# Sequence changes in a minibinder against a DUF3800 protein

The target was a DUF3800 domain-containing protein from Micromonosporaceae.

Target sequence: MSAHVFVDETKERGLLIAAAVVLTPNLSSARKVMRSLVLPSQRRIHFHKERDDRRRQIVGAINGLGVQAVILDASNHPNMKVARDACLVSLVAYAAKINAARLVIERDDSTLKADRRLLFDEVQRAGLSDTLRYDHLRAHEECLLAIPDALAWCWAKRGRWRAAVQRTVVESHQL

Starting binder sequence: DDDDDDRRLLSAIREAVDRFRRRAASSSDPSFFFFRIRISGDDYVIVVRPTGDGNRIIVTIIR

Here is the predicted structure of the unmutated complex.
């Protein structure tokens, strides 16, 4: 039984990366739930732009999916590029540990080329070229990216929002 | 100078590997270990993790 890992970051209060783990048998049902939350007027959920009543609805749905998440908190690291590269290398190691088949990162064109070079080198170095795929997708192309988007925001907000996602976040690592 | 920076970096690598090995010997069985170091105004992260088959340890220095 394998898993897919869905990754997003927030930079508003320093770098924080969320990785949501969805078991392969649960992908279809998780996509159905997340797609149902997308309003007719939008192509994807932008969690930071949602009203709080919508945010609570979305978090409630995520908590009901039974997914697990990992937080890489690099908000105190002064060099964003170094911190982000370290987080990506670490995510490959995490994906390997849980036998994930796929790592899906929300696409950011400003980092895409650098990301793909780093991931190619790391996956090859770790001996994962035949077992771990990595993709950069936009949130409208993969609705499951809304999960780490919401989790990263809630965790970075702390307080009641961090508490609301605490059971879903099973590991956190601070750089 | 460059020789001093090399010594500090080597020492940091050894410490990172030692910490990873100690955590791997505990019940936690970690996926990775990373820590930050600043040398001569440059920020580095050292990431330690096993290969996919678990037979080797990889150390990467990110700057």

All structures and binding outcomes described here were predicted by computation, and none was measured.

## Design 1: V59R

The binder's V59, in strand 3, had no steady contact with the target. With arginine there, the design was predicted to bind far more weakly than the start, and the change was dropped. No reliable binding arrangement emerged. V59 probably faced the binder's own core, where a long, charged side chain could disturb the fold.

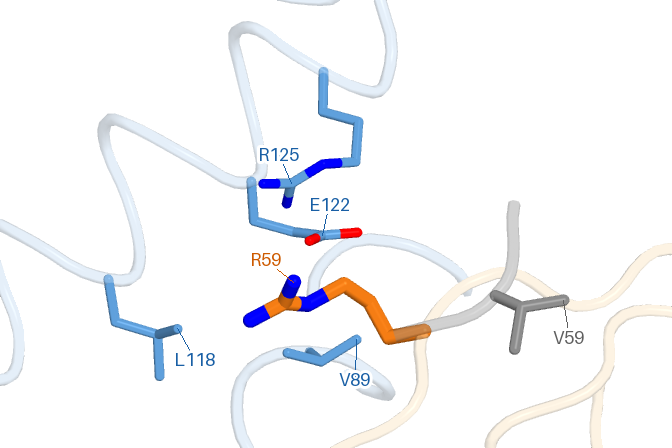
V59R with target V89, L118, E122 and R125, showing the old side chain in gray, the new one in orange and target residues in blue. Throughout, dashed lines are the polar contacts of just the one model drawn; the text goes by what most predictions agree on, which may be fewer bonds.

## Design 2: F35M, R36S and V45Y

In binder strand 1, F35 grazed target L175, while R36 hydrogen-bonded to the backbone of target N76 and lay against H77 and P78. V45, in strand 2, touched target H77, V82, A86 and L175. The calculation strongly disfavored the three changes, so the start was retained. The variant could not be placed with confidence. Tyrosine may have crowded the space that valine filled, although either of the other changes could have contributed.

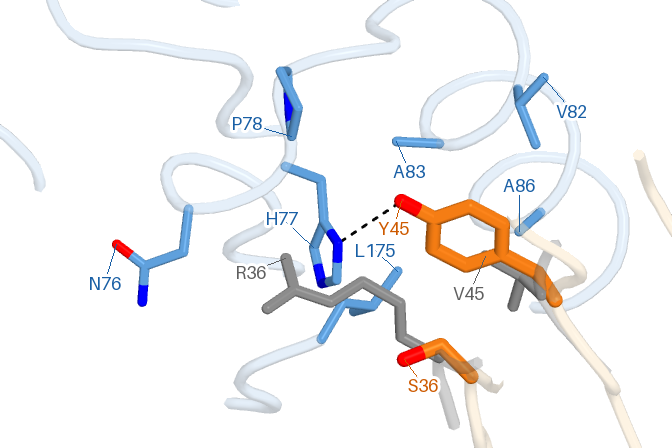
V45Y and R36S with target N76, H77, P78, V82, A86 and L175.

## Design 3: I62G

I62, in binder strand 3, rested on V82, D85 and A86 of a target helix. The glycine variant was predicted to bind much more weakly than the start and was discarded. Its position on the target was uncertain. Glycine removed a hydrophobic side chain and probably also loosened the strand.

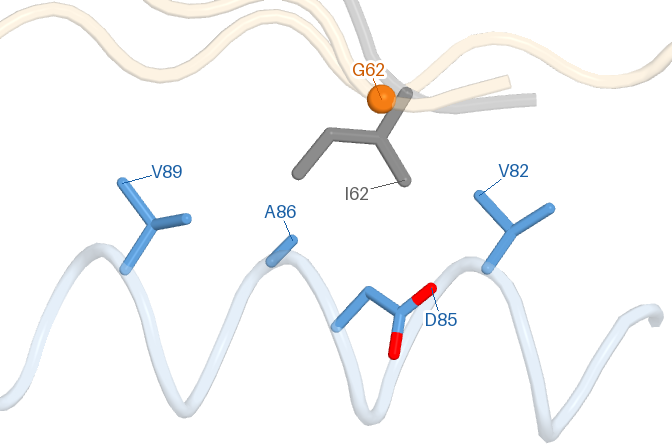
I62G beside target V82, D85, A86 and V89.

## Design 4: D43E and I62V

D43, in binder strand 2, touched target P78, and I62 covered target V82, D85 and A86. This pair of changes was heavily disfavored by the calculation, leaving the start in place. E43 reached target P78 and N79, and V62 kept the isoleucine's partners. Elsewhere, binder T60 gained contacts while S31, R36 and R49 lost some. The contacts did not explain so large a setback.

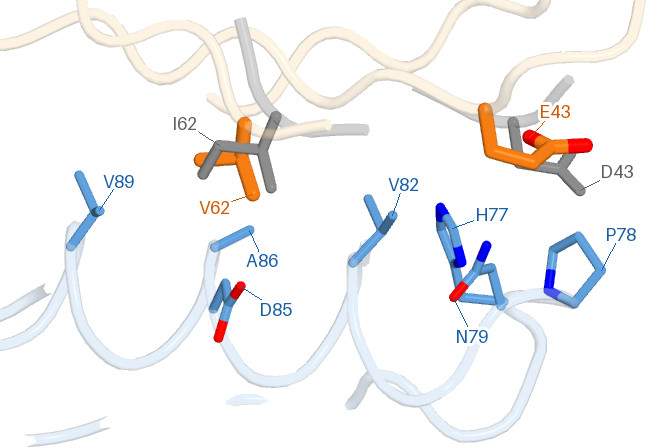
I62V and D43E with target P78, N79, V82, D85 and A86.

## Design 5: R49Y

R49, in binder strand 2, lay against target V89 and A93 and formed a salt bridge with E122, but also sat near the target's positively charged R125. With tyrosine, the binder was predicted to bind more tightly, and it became the best design so far.

Y49 contacted target A93, E122 and A126 and hydrogen-bonded to E122. Binder T60 also gained a hydrogen bond to target E122 and contact with V89, while R36 and G52 lost their hydrogen bonds to the target backbone. Tyrosine probably relieved the repulsion from R125 while offering a ring to the alanines and a hydroxyl to the glutamate.

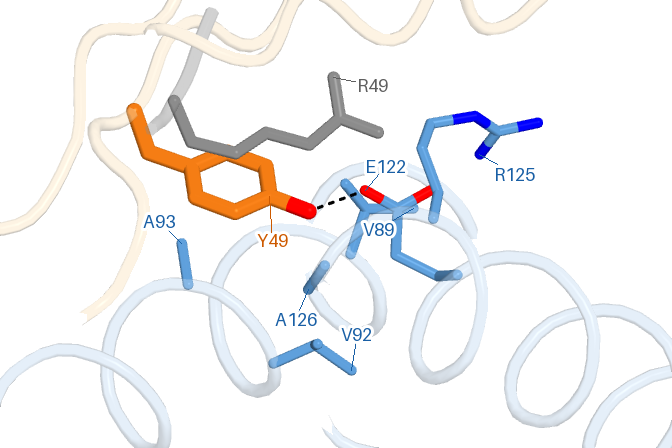
R49Y among target V89, A93, E122, R125 and A126.

## Design 6: F32Y and R63I

The binder's loop residue F32 nestled against target L72, S90, A93 and H173, and its terminal R63 brushed target V82. Predicted binding was far weaker than for the best design so far, and neither change was kept. No dependable complex was obtained. The added hydroxyl may have been hard to bury at position 32, but its effect was not separated from that of R63I.

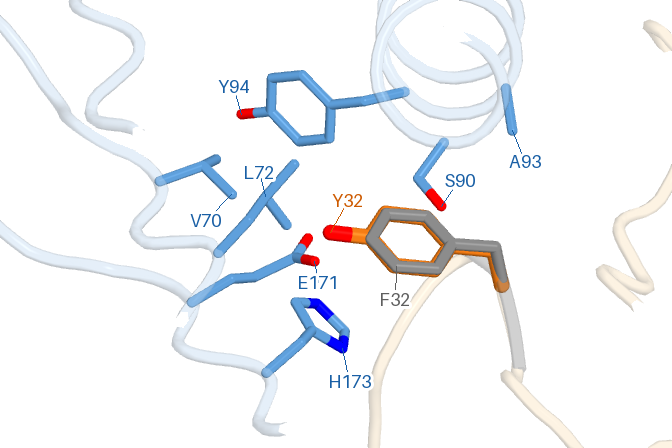
F32Y laid onto the earlier design's pose, with target L72, S90, A93 and H173.

## Design 7: I62G

In the binder carrying Y49, I62 touched target V82, D85, A86 and V89. The calculation strongly disfavored glycine here too, and isoleucine stayed. G62 only skimmed target N79 and V82, and binder F32, V45 and V47 lost contact with target A93, L175 and V89, respectively. New hydrogen bonds from binder S31, R36 and D43 apparently could not replace the hydrophobic packing.

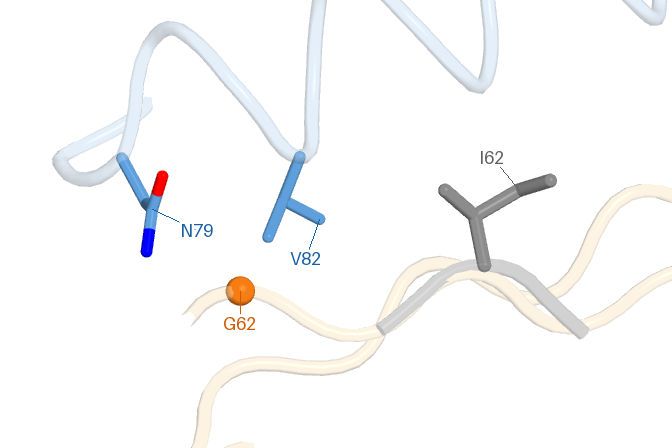
I62G near target N79 and V82, with the old binder laid onto the new pose.

## Design 8: D6E, S31A and I62G

D6, in the binder's helix, had no lasting target contact. Loop residue S31 touched target Y94 and hydrogen-bonded to E171, and I62 covered target V82, D85, A86 and V89. The combination was predicted to bind much more weakly and was set aside. E6 stayed off the interface, A31 met target Y94 and K97, and G62 hardly reached the target. I62G was the likeliest cause, given its effect alone.

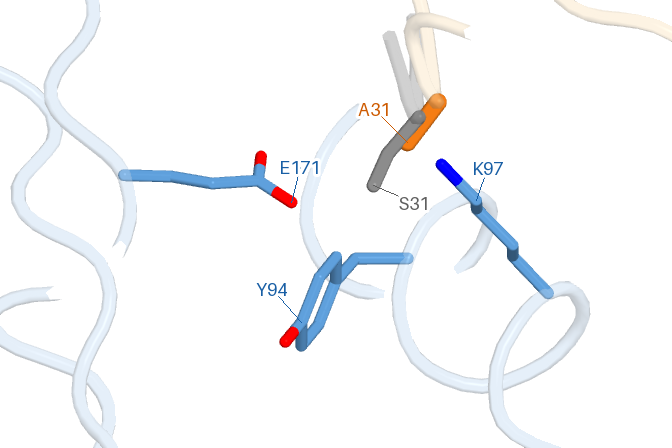
S31A with target Y94, K97 and E171.

## Design 9: G52A and I61V

G52, in a binder loop, lightly touched target A96, while I61 in strand 3 had no regular target partner. The calculation favored the pair, and both joined R49Y in the best design so far. A52 settled against target A96, V61 remained out of contact, and binder S31 gained a hydrogen bond to target K97. The new methyl group may have filled a small gap, though V61 could also have helped within the binder's fold.

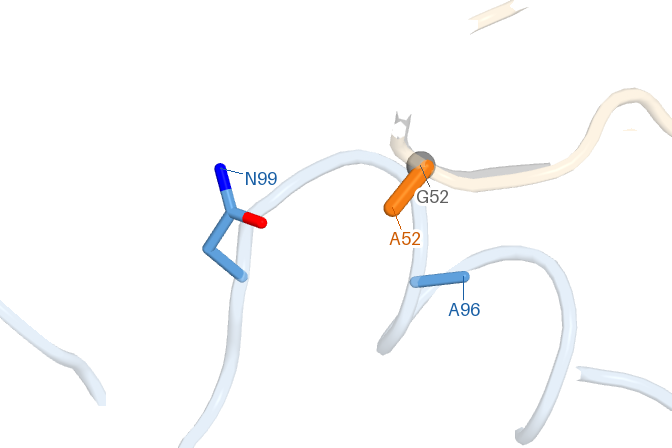
G52A beside target A96 and N99.

## Design 10: F32Y and I62T

Binder F32 contacted target L72, S90, A93 and H173, and binder I62 contacted target V82, D85 and A86. Far weaker binding was predicted after the two changes, so both were dropped. The binder found no well-defined position. Each change put a hydroxyl into a largely nonpolar contact, and either could have been costly.

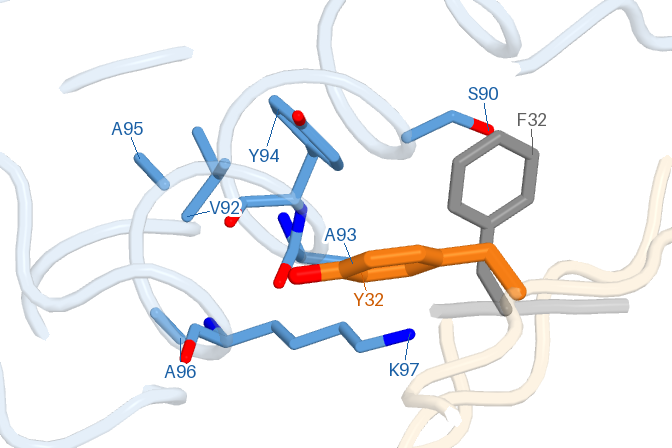
F32Y laid onto the earlier design's pose, with target S90, A93, Y94 and K97.

## Design 11: V59R

Binder V59, still without a steady target partner, was changed to arginine in design 9. The result was strongly disfavored by the calculation and was not kept. R59 did not engage the target either, but other contacts shifted: binder F32 traded target A93 for Y94, V47 left target V89, and D29 lost its backbone hydrogen bond to target K97. This suggested an indirect effect through the binder's sheet.

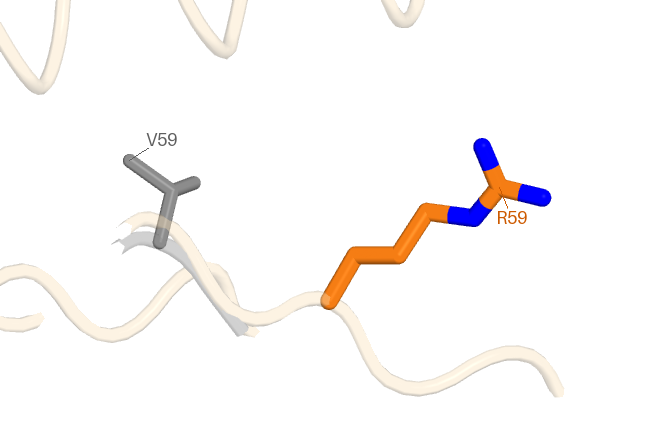
V59R with the old binder laid onto the new pose and no target residue close enough to draw.

## Design 12: R38L and I58V

R38, in binder strand 1, grazed target P78, and I58 in strand 3 leaned on target R125 and A126. Predicted binding was about the same, so design 9 remained the best design so far. L38 made no steady contact and V58 kept only R125. Binder T51 and A52 picked up target A126, while V45 lost target H77 and V47 lost target A86. The gains and losses may have cancelled.

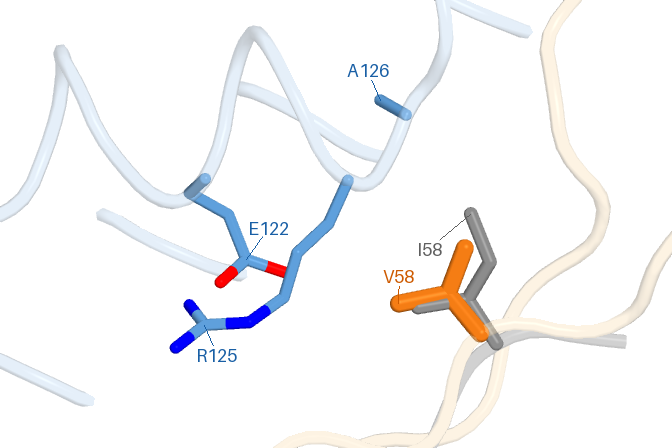
I58V with target E122, R125 and A126.

## Design 13: F34T

F34, in binder strand 1, lay across target A86, S90 and L175. The threonine variant was predicted to bind more tightly and became the best design so far. T34 touched only L175, and the binder also lost S31's hydrogen bond to target K97 and V47's contact with target A86. The contacts therefore did not explain the gain. Threonine's preference for β-strands, or relief of crowding, may have mattered.

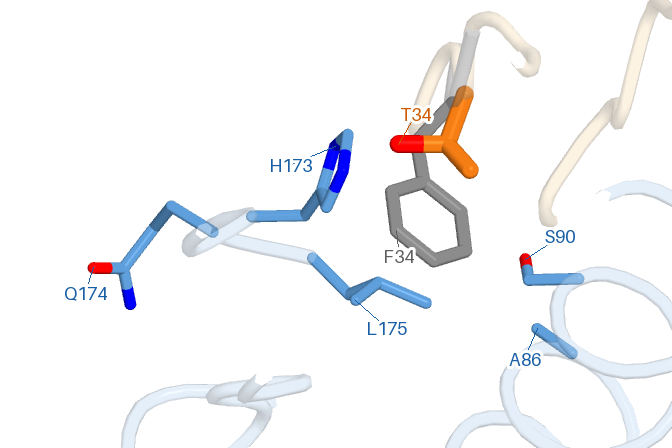
F34T with target A86, S90, H173 and L175.

## Design 14: S31A and V59R

Binder S31 rested on target Y94, and V59 lay outside the interface. Compared with design 13, the double change was heavily disfavored by the calculation and was discarded. The complex could not be modelled reliably. V59R was probably responsible, since it had caused similar losses alone.

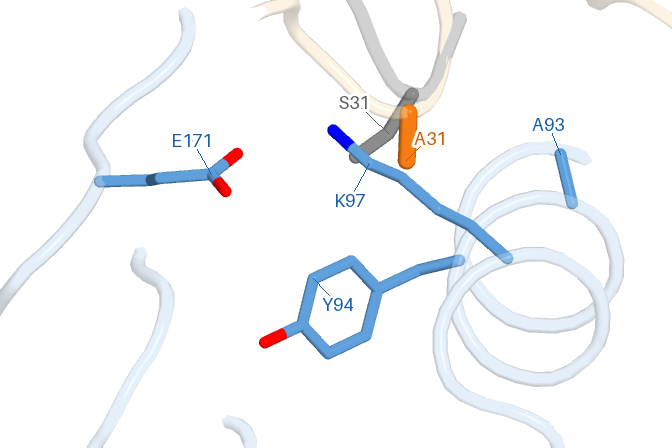
S31A near target A93, Y94, K97 and E171.

## Design 15: D29N and S31A

The binder's loop residue D29 held target K97 through a backbone hydrogen bond and a salt bridge, while S31 touched target Y94. The calculation showed no clear preference, and design 13 was retained. N29 kept the backbone bond without the salt bridge, and A31 contacted both Y94 and K97. Either the charge pair contributed little or the alanine made up for it.

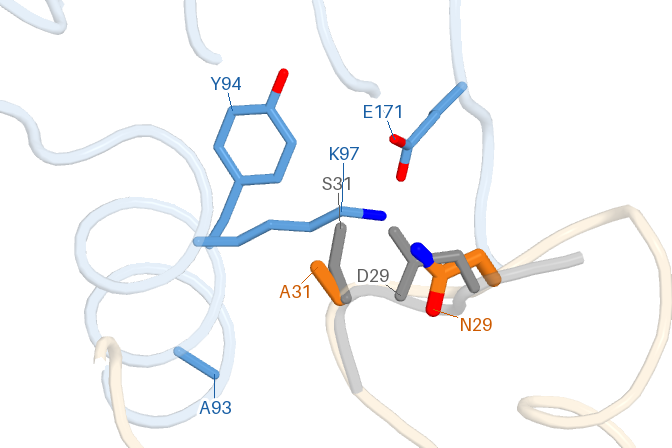
S31A and D29N with target Y94, K97 and E171.

## Design 16: V59R

Arginine replaced binder V59, which had no persistent target contact, as the only change to design 13. The variant was predicted to bind far more weakly and was dropped. It had no trustworthy placement, showing that V59R could produce the outcome of design 14 without S31A.

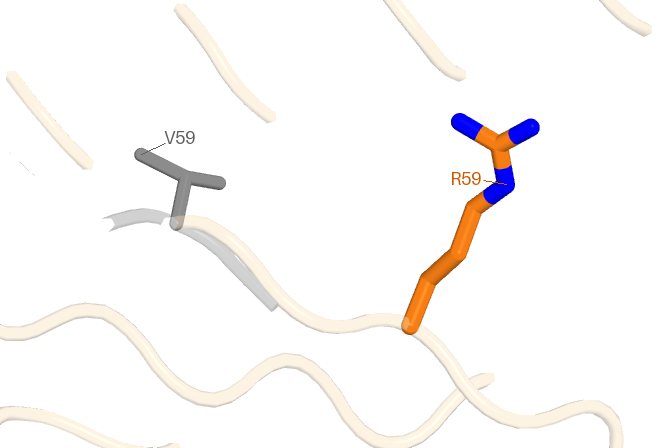
V59R laid onto the earlier design's pose, with no target residue near enough to draw.

## Design 17: P30T, S31A and P50L

In the binder loop, P30 brushed target K97 and S31 touched target Y94. P50, in strand 2, had no steady partner. Together the changes were favored by the calculation, and all three were carried into the best design so far.

T30 still only brushed K97, A31 lay against Y94 and K97, and L50 just reached target A96. Binder S28 took over the backbone hydrogen bond to K97 from D29, which also lost its salt bridge, and T51 replaced I58 against target A126. Removing the prolines may have let the loop and strand settle better, but no change was tested alone.

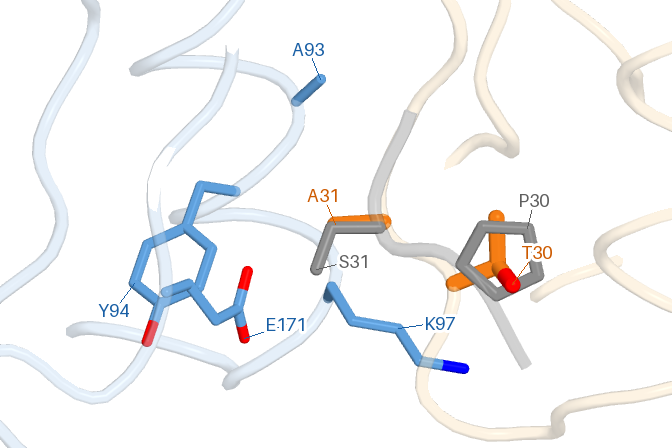
S31A and P30T with target A93, Y94 and K97.

## Design 18: D29N

Binder D29 now made only glancing contact with target K97. Asparagine left predicted binding essentially unchanged and was not adopted. N29 touched K97 just as lightly, suggesting that a negative charge mattered little in this loop arrangement.

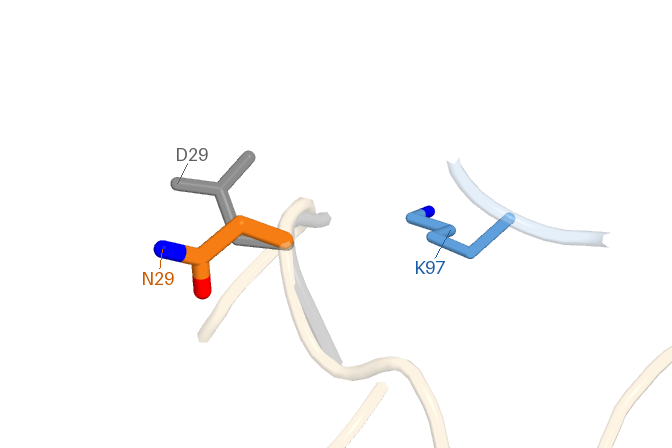
D29N beside target K97.

## Design 19: V59R

In design 17, binder V59 still made no steady target contact when it was changed to arginine. Much weaker binding was predicted, and valine stayed. The binder again lacked a convincing position on the target, consistent with its fold needing a nonpolar residue here.

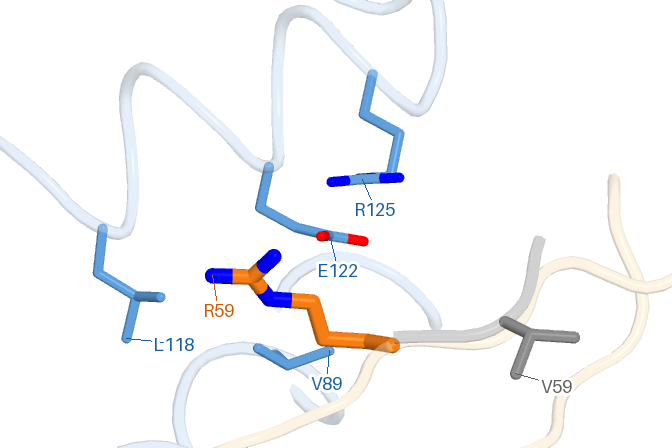
V59R with target V89, L118, E122 and R125.

## The best design and what the target wants

Design 17 was the best overall and was predicted to bind far more tightly than the start, with a confidently modelled interface. It carried P30T, S31A, F34T, R49Y, P50L, G52A and I61V.

Final binder sequence: DDDDDDRRLLSAIREAVDRFRRRAASSSDTAFFTFRIRISGDDYVIVVYLTADGNRIIVTVIR

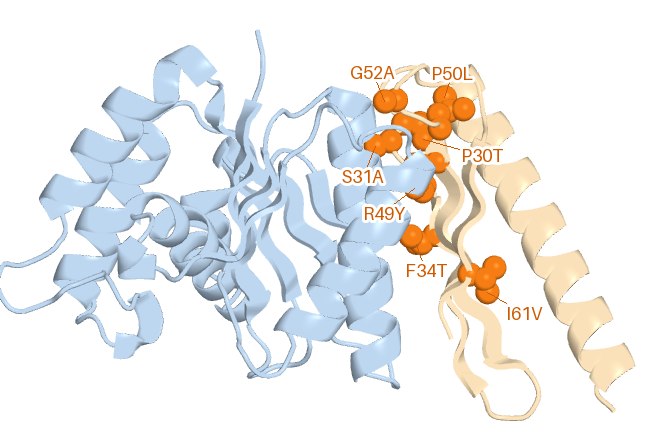
The whole final complex, with the target in pale blue, the binder in pale orange and side chains that differ from the start as orange spheres.

The predictions favored a hydrophobic sheet face, made of binder V45, V47 and I62, over the target helix bearing V82, A86 and V89. Near target E122 and R125 they favored tyrosine over arginine at binder position 49, with Y49 and T60 acting as neutral hydrogen-bond partners for E122. Threonine was preferred to phenylalanine at position 34, beside target L175. In the binder loops, F32 covered target S90, A93 and H173, A31 met target Y94 and K97, and A52 met target A96. Those alanines and the proline replacements were favored only in combinations, and the salt bridge to target K97 appeared dispensable.

The predictions argued most clearly against glycine at binder position 62 and arginine at 59, even though position 59 made no steady target contact. Tyrosine at 32 or 45 and valine or threonine at 62 also appeared only in strongly disfavored designs, but always alongside other changes, so the case for avoiding them was less certain.